Client: The target is a deazaflavin-dependent oxidoreductase (nitroreductase family) from Pseudonocardia: MAARKTGTPPRWLKPMNRVLMGVQRLGLGMKELPVLTVPGRRSGEPRYTPVSVLHLDGQRYLLVGYPGADWGRNARAAGRGTLSVGRTAEPVRLIELDAQAALPVLREWPVAFEQGAGMMRDAGVVEAVTPEAFEKIAGVCPVFRIEADPGPAGTDR

The starting minibinder is: PSPFEEFYDTVEAVIDGEKTLEDLLEAFKEFYKRVFSYPASEEEAERGLERIARALERLERKLKQ

Backbone model:
Amino acid sequence: MAARKTGTPPRWLKPMNRVLMGVQRLGLGMKELPVLTVPGRRSGEPRYTPVSVLHLDGQRYLLVGYPGADWGRNARAAGRGTLSVGRTAEPVRLIELDAQAALPVLREWPVAFEQGAGMMRDAGVVEAVTPEAFEKIAGVCPVFRIEADPGPAGTDR
Amino acid sequence: PSPFEEFYDTVEAVIDGEKTLEDLLEAFKEFYKRVFSYPASEEEAERGLERIARALERLERKLKQ
């Protein structure tokens, strides 16, 4: 599918997300399709985004593949959300990594998620689907570590 | 036929009772594998995906009845 080299999401991404959410709502058991829910930073309303979750060295990570994406801005503002996989809903904290800490995650991303990395290349976010090209977006595309959120009351636990 | 048309037709076949939800899952896996490399303009992809999304929404409403 075509994309313009603007560094922004392609026009077809929103309806693709609608398709993915529709398939999930039908209960088809897409166990590989994690969905992140965060409140909108202005509205407070829940926003649902299909995401890829990288497992690396016993930790879990998200990459905001388009630097201006609303879900990335909302995640940064909230610092928490809900990660849903299949029928499981896990409350999580979203810890943004600095550029140095992001490098191992960025190097692995194109290896683990070749198709998603290809979409980023086609949009002009990265030059190639390689670890070296992905290093260059450290500090540009936010990377979050996913941690379990220990309770609804929050900070004293 | 394009992967958009193939998947759309499967959704419609499930709505019509000619195929099952299991058939739909298998068709979606094949669609997802093919669609990202399929040579479509942004407009063609947007229209195809919107059509599929609406059909899935119709199926969901039917199953709630």
């Amino acid at each position: 599918m075509a994309a313009r080299k603007t560094g922004t999401p392609p026009r077809w991404l929103k309806p693709m997300n609608r398709v993915l959410m529709g398939v999930q709502r039908l209960g088809l058991g897409m166990k590989e399709l994690p969905v992140l829910t965060v409140p909108g930073r202005r509205s407070g309303e829940p926003r649902y985004t299909p995401v890829s979750v990288l497992h690396l060295d016993g930790q879990r990570y998200l990459l905001v593949g388009y630097p201006g994406a609303d879900w990335g801005r909302n995640a940064r503002a909230a610092g928490r959300g809900t990660l849903s996989v299949g029928r499981t809903a896990e409350p999580v904290r979203l810890i943004e990594l600095d550029a140095q800490a992001a490098l191992p995650v960025l190097r692995e991303w194109p290896v683990a998620f070749e198709q998603g990395a290809g979409m980023m290349r086609d949009a002009g976010v990265v030059e190639a689907v390689t670890p070296e090209a992905f290093e260059k977006i450290a500090g540009v595309c936010p990377v979050f570590r996913i941690e379990a959120d220990p309770g609804p009351a929050g900070t004293d636990r | 036929p394009s992967p958009f048309e193939e998947f759309y037709d499967t959704v419609e076949a499930v709505i019509d009772g000619e195929k099952t939800l299991e058939d739909l899952l298998e068709a979606f896996k094949e669609f997802y594998k093919r669609v990202f490399s399929y040579p479509a303009s942004e407009e063609e992809a947007e229209r195809g995906l919107e059509r599929i999304a609406r059909a899935l929404e119709r199926l969901e409403r039917k199953l709630k009845q």

Consultant: All structures and binding effects described here come from computational prediction, not laboratory measurement.

Client: If the binder carried E60D, would binding get stronger?

Consultant: No, predicted binding stays about the same, so the starting design remains the incumbent. The shorter aspartate trades a salt bridge with target Arg25 for contact with Leu26, suggesting that bridge is dispensable.

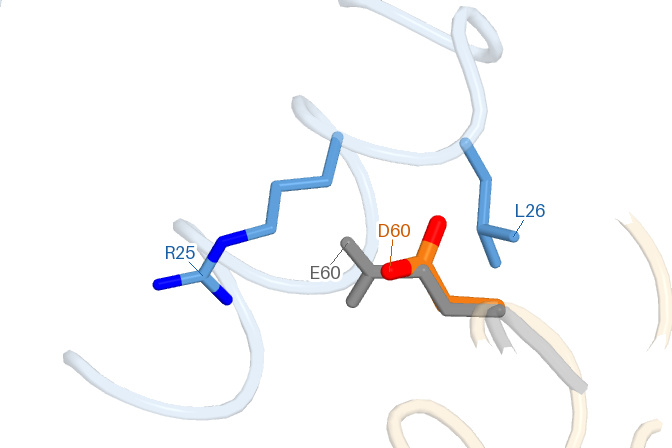
E60D beside target Arg25 and Leu26, with the old side chain gray, the new orange and target residues blue. These views use one predicted model apiece and draw its polar contacts as dashes; the text follows the consensus of the predictions, so the two can differ.

Client: Does F36Y weaken binding?

Consultant: No, it strengthens predicted binding, and this variant becomes the incumbent. In helix 2, Tyr36 keeps the backbone hydrogen bond to target Met1 and the packing against Met1, Trp12, Met16 and Met119. It also reaches target Gln115, whose polar amide may suit the added hydroxyl.

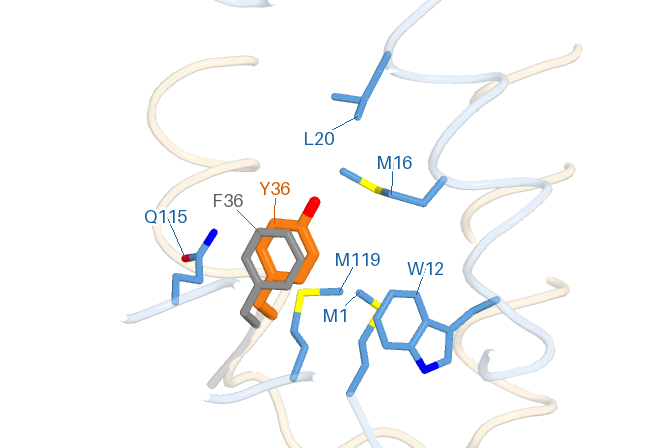
F36Y among target Met1, Trp12, Met16, Gln115 and Met119.

Client: Following E50D, how does the binder compare with the incumbent?

Consultant: It is predicted to bind comparably, so Glu50 stays. This helix 3 position exchanges packing against target Pro15 for a salt bridge with Arg18. Binder Arg54 now lies near that arginine, and repulsion may offset the gain.

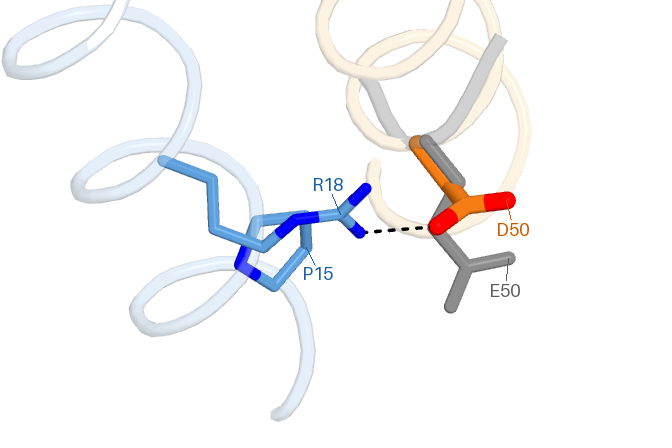
E50D near target Pro15 and Arg18.

Client: Would A53P make binding stronger?

Consultant: No, predicted binding weakens greatly. Ala53 rests against target Arg18, whereas the variant has no reliable placement. Proline lacks a backbone hydrogen-bond donor and probably disrupts helix 3.

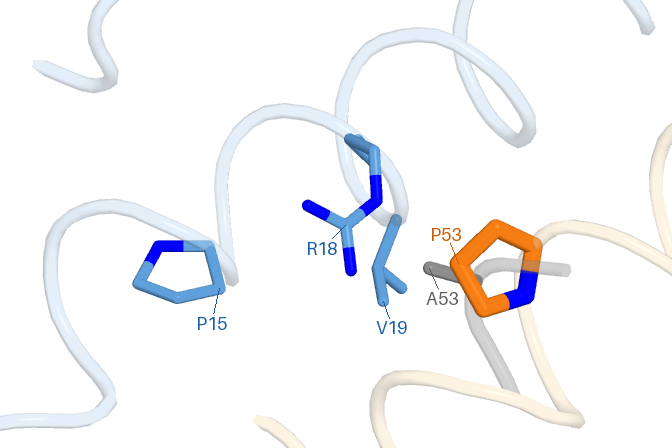
A53P near target Pro15, Arg18 and Val19.

Client: Do Y32L, E50L, I52K and L63E together weaken binding?

Consultant: Yes, severely in the prediction, leaving the bound arrangement uncertain. In the incumbent, Tyr32 meets target Met16, Leu20 and Met30, Glu50 meets target Pro15, Ile52 meets target Val19, and Leu63 grazes target Leu26. Lysine facing a hydrophobic valine is one suspect, but no mutation is isolated.

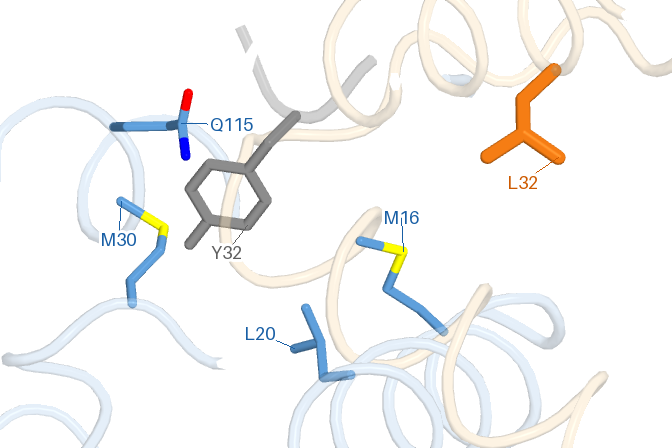
Y32L laid onto the earlier design's pose, near target Met16, Leu20 and Met30.

Client: How does F31M compare with the incumbent?

Consultant: It is predicted to bind worse. Methionine still touches target Met16, but binder Phe4 and Val35 lose target Met1. The rigid ring may help organize neighboring side chains.

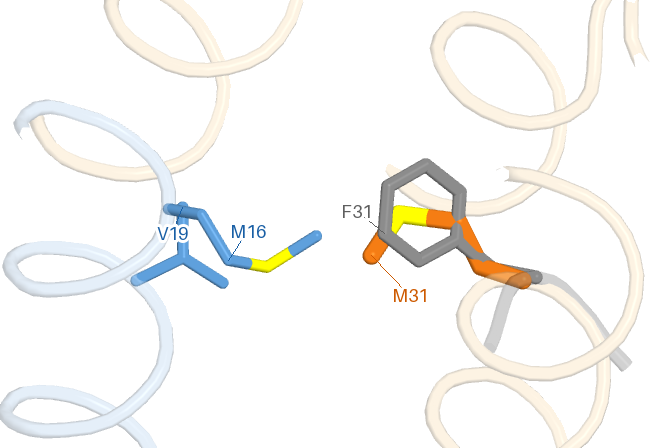
F31M beside target Met16 and Val19.

Client: If the binder carried Y36G, would binding get stronger?

Consultant: No, it is expected to weaken. Glycine gives up the ring's packing and the backbone bond to target Met1, retaining only a faint contact with target Gln115. That hydrophobic patch apparently needs filling.

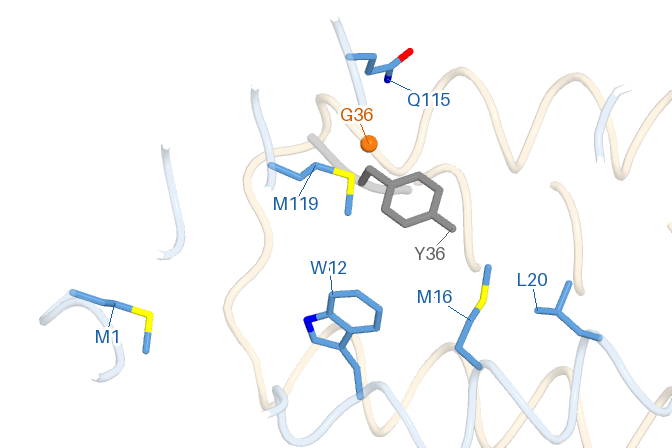
Y36G among target Met1, Trp12, Met16 and Gln115.

Client: Does E42W weaken binding?

Consultant: Yes, the predicted loss is large. Glu42, early in helix 3, forms a salt bridge with target Arg4 and a hydrogen bond to the Arg11 backbone. Tryptophan loses both, and its contact with target Trp12 seems a poor substitute.

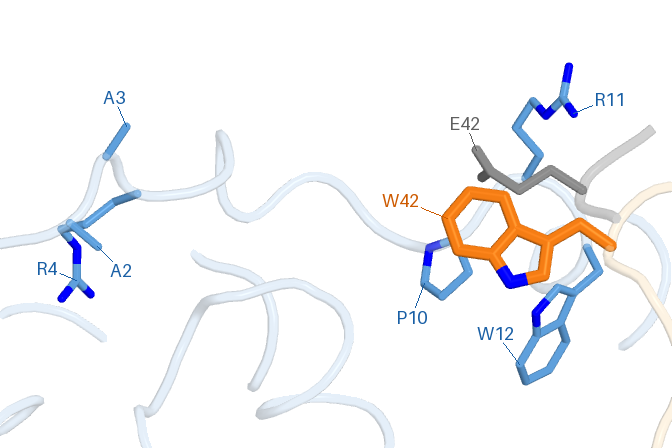
E42W near target Arg4, Arg11 and Trp12.

Client: Following E42Q, R54M, L56H and L63Y, how does the binder compare?

Consultant: Its modelled binding is far worse. Gln42 keeps the bond to target Arg11's backbone but loses the Arg4 salt bridge. His56 shifts from target Val19 toward Gly22 and Leu26, Tyr63 settles against target Leu26, and position 54 still only skims target Arg18. The lost charge may contribute, though the effects cannot be separated.

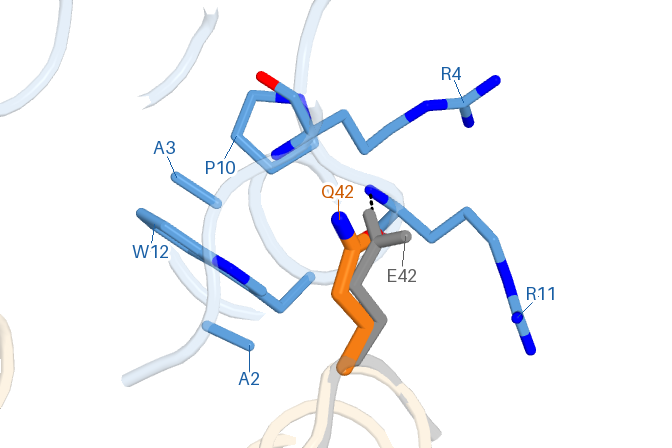
E42Q near target Arg4, Arg11 and Trp12.

Client: Would E42D strengthen binding?

Consultant: No, predicted binding weakens. Aspartate still touches target Arg11 but loses the backbone hydrogen bond and the Arg4 salt bridge. With charge preserved, this suggests that glutamate's reach matters.

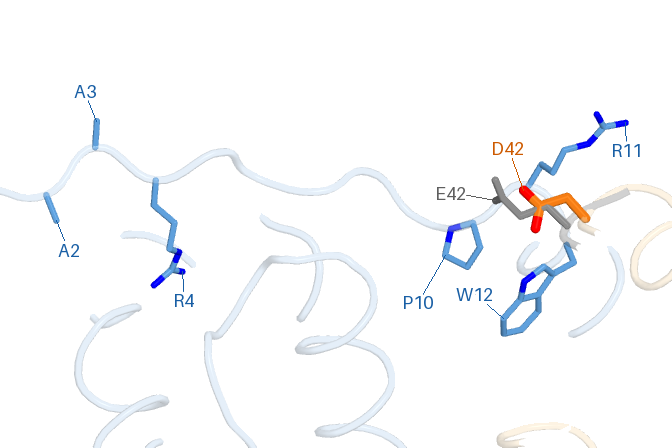
E42D near target Arg4, Pro10 and Arg11.

Client: Does F28Y weaken binding?

Consultant: No, computed binding improves, and Tyr28 joins the incumbent. This helix 2 ring keeps target Val23 but leaves Leu20 and Met30. Binder Lys29 picks up target Met30, and binder Glu46 gains target Trp12. These shifts do not clearly explain the improvement.

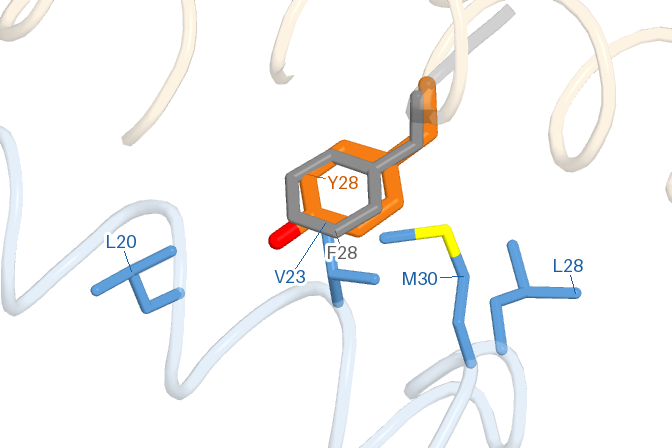
F28Y near target Leu20, Val23 and Met30.

Client: How does E50W compare with the incumbent?

Consultant: It is predicted to bind far worse. Glu50 lies against target Pro15, but the variant cannot be placed with confidence, so contacts offer no explanation.

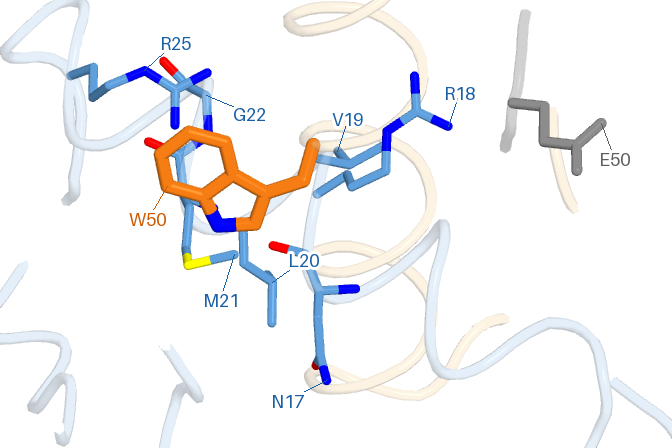
E50W laid onto the earlier design's pose, near target Arg18, Val19 and Gly22.

Client: If the binder carried T20S, L25E, E50W and A53V, would binding get stronger?

Consultant: Yes, predicted binding strengthens, and all four enter the incumbent. Trp50 spreads across target Lys14, Pro15 and Arg18, while Val53 adds target Pro15 to the Arg18 contact alanine had. Glu25 touches target Leu28 as leucine did, and binder loop position 20 stays off the interface. Broader nonpolar packing may explain the gain, but E50W alone fares badly, so its effect appears to depend on its companions.

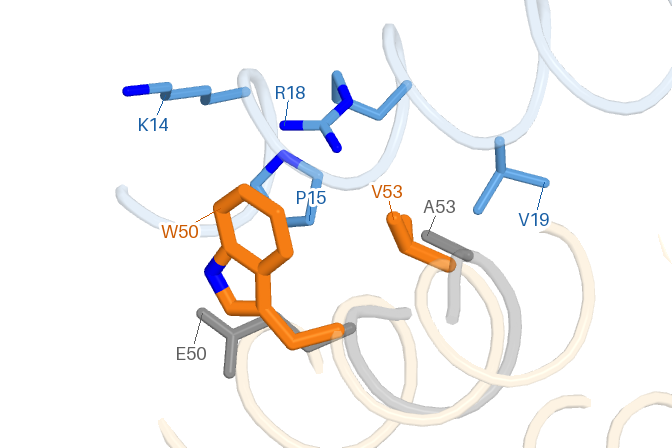
E50W and A53V beside target Lys14, Pro15 and Arg18.

Client: Do L21F, Y36W, E46Q and E60L weaken binding?

Consultant: Yes, in the prediction they do. Gln46 and Leu60 still touch target Arg11 and Arg25, respectively, but lose their salt bridges. Trp36 keeps the backbone bond to target Met1 without packing against it, and Phe21 reaches target Leu26. Removing acids from beside a basic surface may hurt, although the Arg25 bridge seems dispensable in E60D.

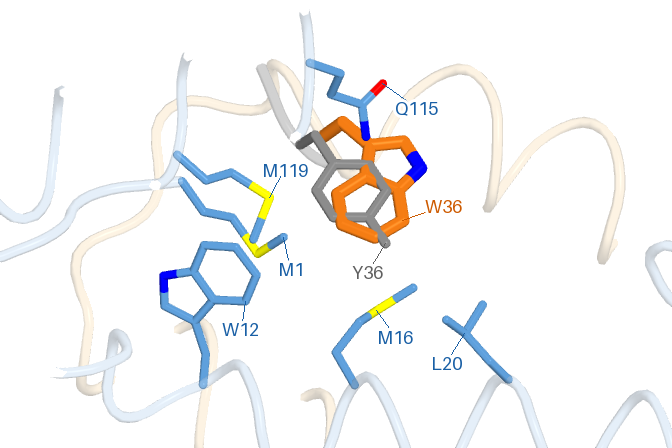
Y36W among target Met1, Trp12, Met16 and Met119.

Client: Following F4L, L24R, E46A and E57I, how does the binder compare?

Consultant: Predicted binding is far worse, with no dependable pose. The mutations alter hydrophobic contacts with target Met1 and Leu28 and remove the acids paired with target Arg11 and Arg18. Any of these could contribute.

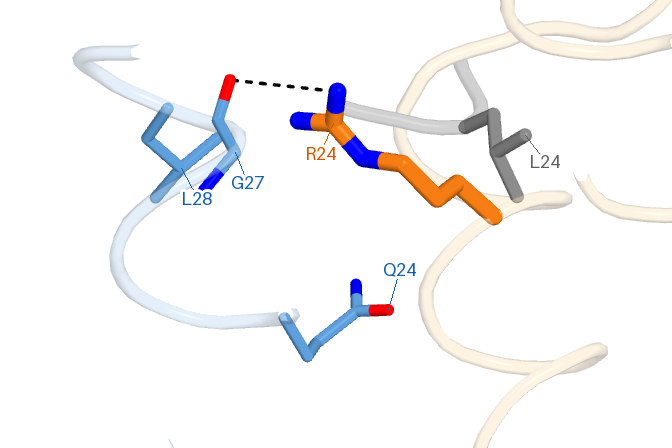
L24R near target Gln24, Gly27 and Leu28.

Client: Would Y28G make binding stronger?

Consultant: No, it is expected to weaken. Tyr28 covers target Val23 and Gly29, while glycine makes no lasting contact and may also loosen helix 2.

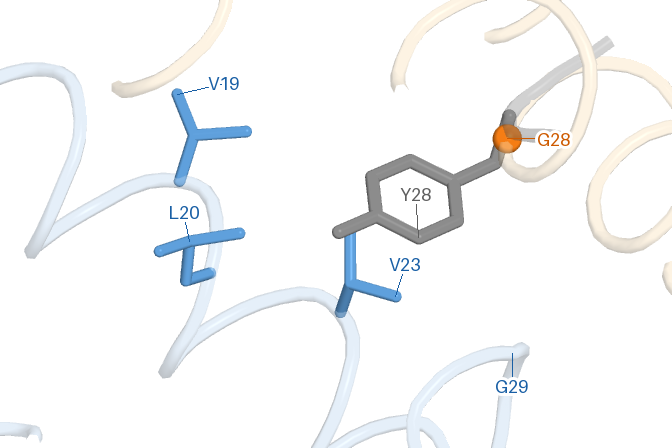
Y28G near target Val23 and Gly29.

Client: Does R54K weaken binding?

Consultant: No, predicted binding looks unaffected, and Arg54 stays. Both side chains are positive and neither consistently touches the target, which probably explains the tolerance.

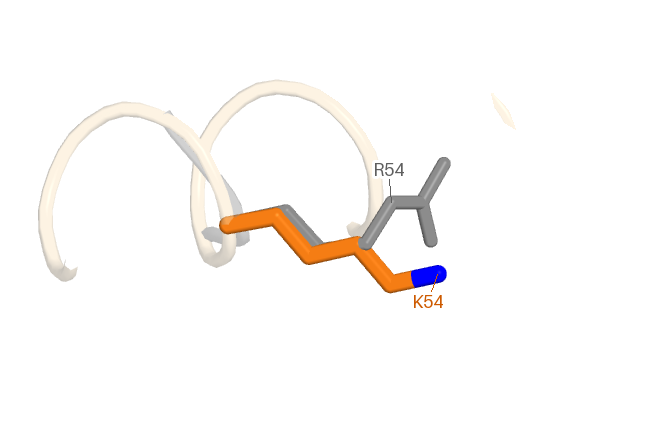
R54K, with no target residue close enough to draw.

Client: With F7R, Y36W, E43G and L59F, how does the binder compare?

Consultant: It is predicted to bind worse. Arg7 retains little of phenylalanine's contact with target Val23, Trp36 loses target Met119, and Gly43 forfeits salt bridges to target Arg4 and Arg11. Phe59 sits more closely against target Leu26, apparently without compensating. Trp36 again has company, so its own effect is unknown.

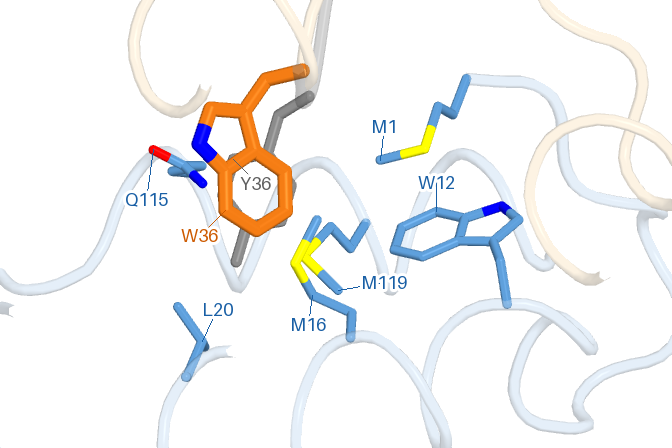
Y36W beside target Trp12, Met16, Gln115 and Met119.

Client: Would Y36L, Y38N, A40R and L49Y strengthen binding?

Consultant: No, modelled binding weakens. Leu36 keeps only target Gln115, and binder positions 36, 38 and 40 lose their backbone bonds to target Met1 and Ala2. Tyr49 adds target Val19, but releasing the target's N-terminus plausibly outweighs that.

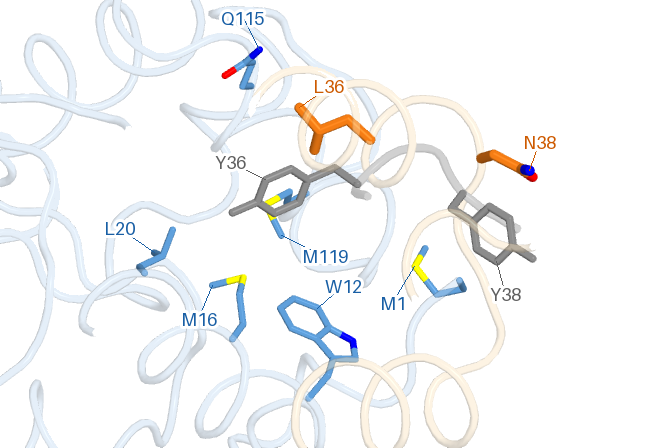
Y36L and Y38N near target Met1, Trp12 and Gln115.

Client: Which design is best overall?

Consultant: The one carrying T20S, L25E, F28Y, F36Y, E50W and A53V. It is predicted to bind far better than the start, with a confidently modelled interface: PSPFEEFYDTVEAVIDGEKSLEDLEEAYKEFYKRVYSYPASEEEAERGLWRIVRALERLERKLKQ

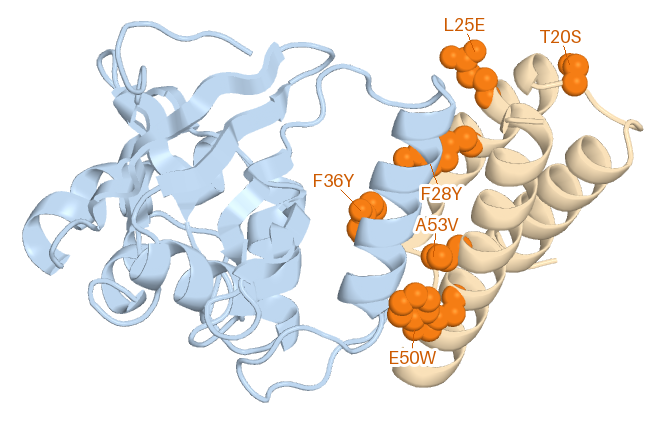
The final complex, with the target pale blue, the binder pale orange and side chains that differ from the start as orange spheres.

Client: What does this target want from a binder?

Consultant: The predictions favor aromatic residues along helix 2: Tyr36 against target Met1, Trp12, Met16, Gln115 and Met119, Phe31 against target Met16, and Tyr28 against target Val23. They also favor keeping backbone bonds from binder positions 36, 38 and 40 to the target's N-terminus.

On helix 3, they favor glutamate at 42, long enough to reach target Arg4. Acids at binder positions 43, 46 and 57 pair with target arginines too, though their support comes only from combined mutations. Binder Trp50 and Val53 cover target Pro15 and Arg18, and are favored as a set with Ser20 and Glu25.

Conservative swaps at binder positions 54 and 60 look tolerated. The predictions argue against proline at 53, glycine at 28 or 36, E50W alone and, more tentatively, positive charges at hydrophobic positions 7, 24 and 52.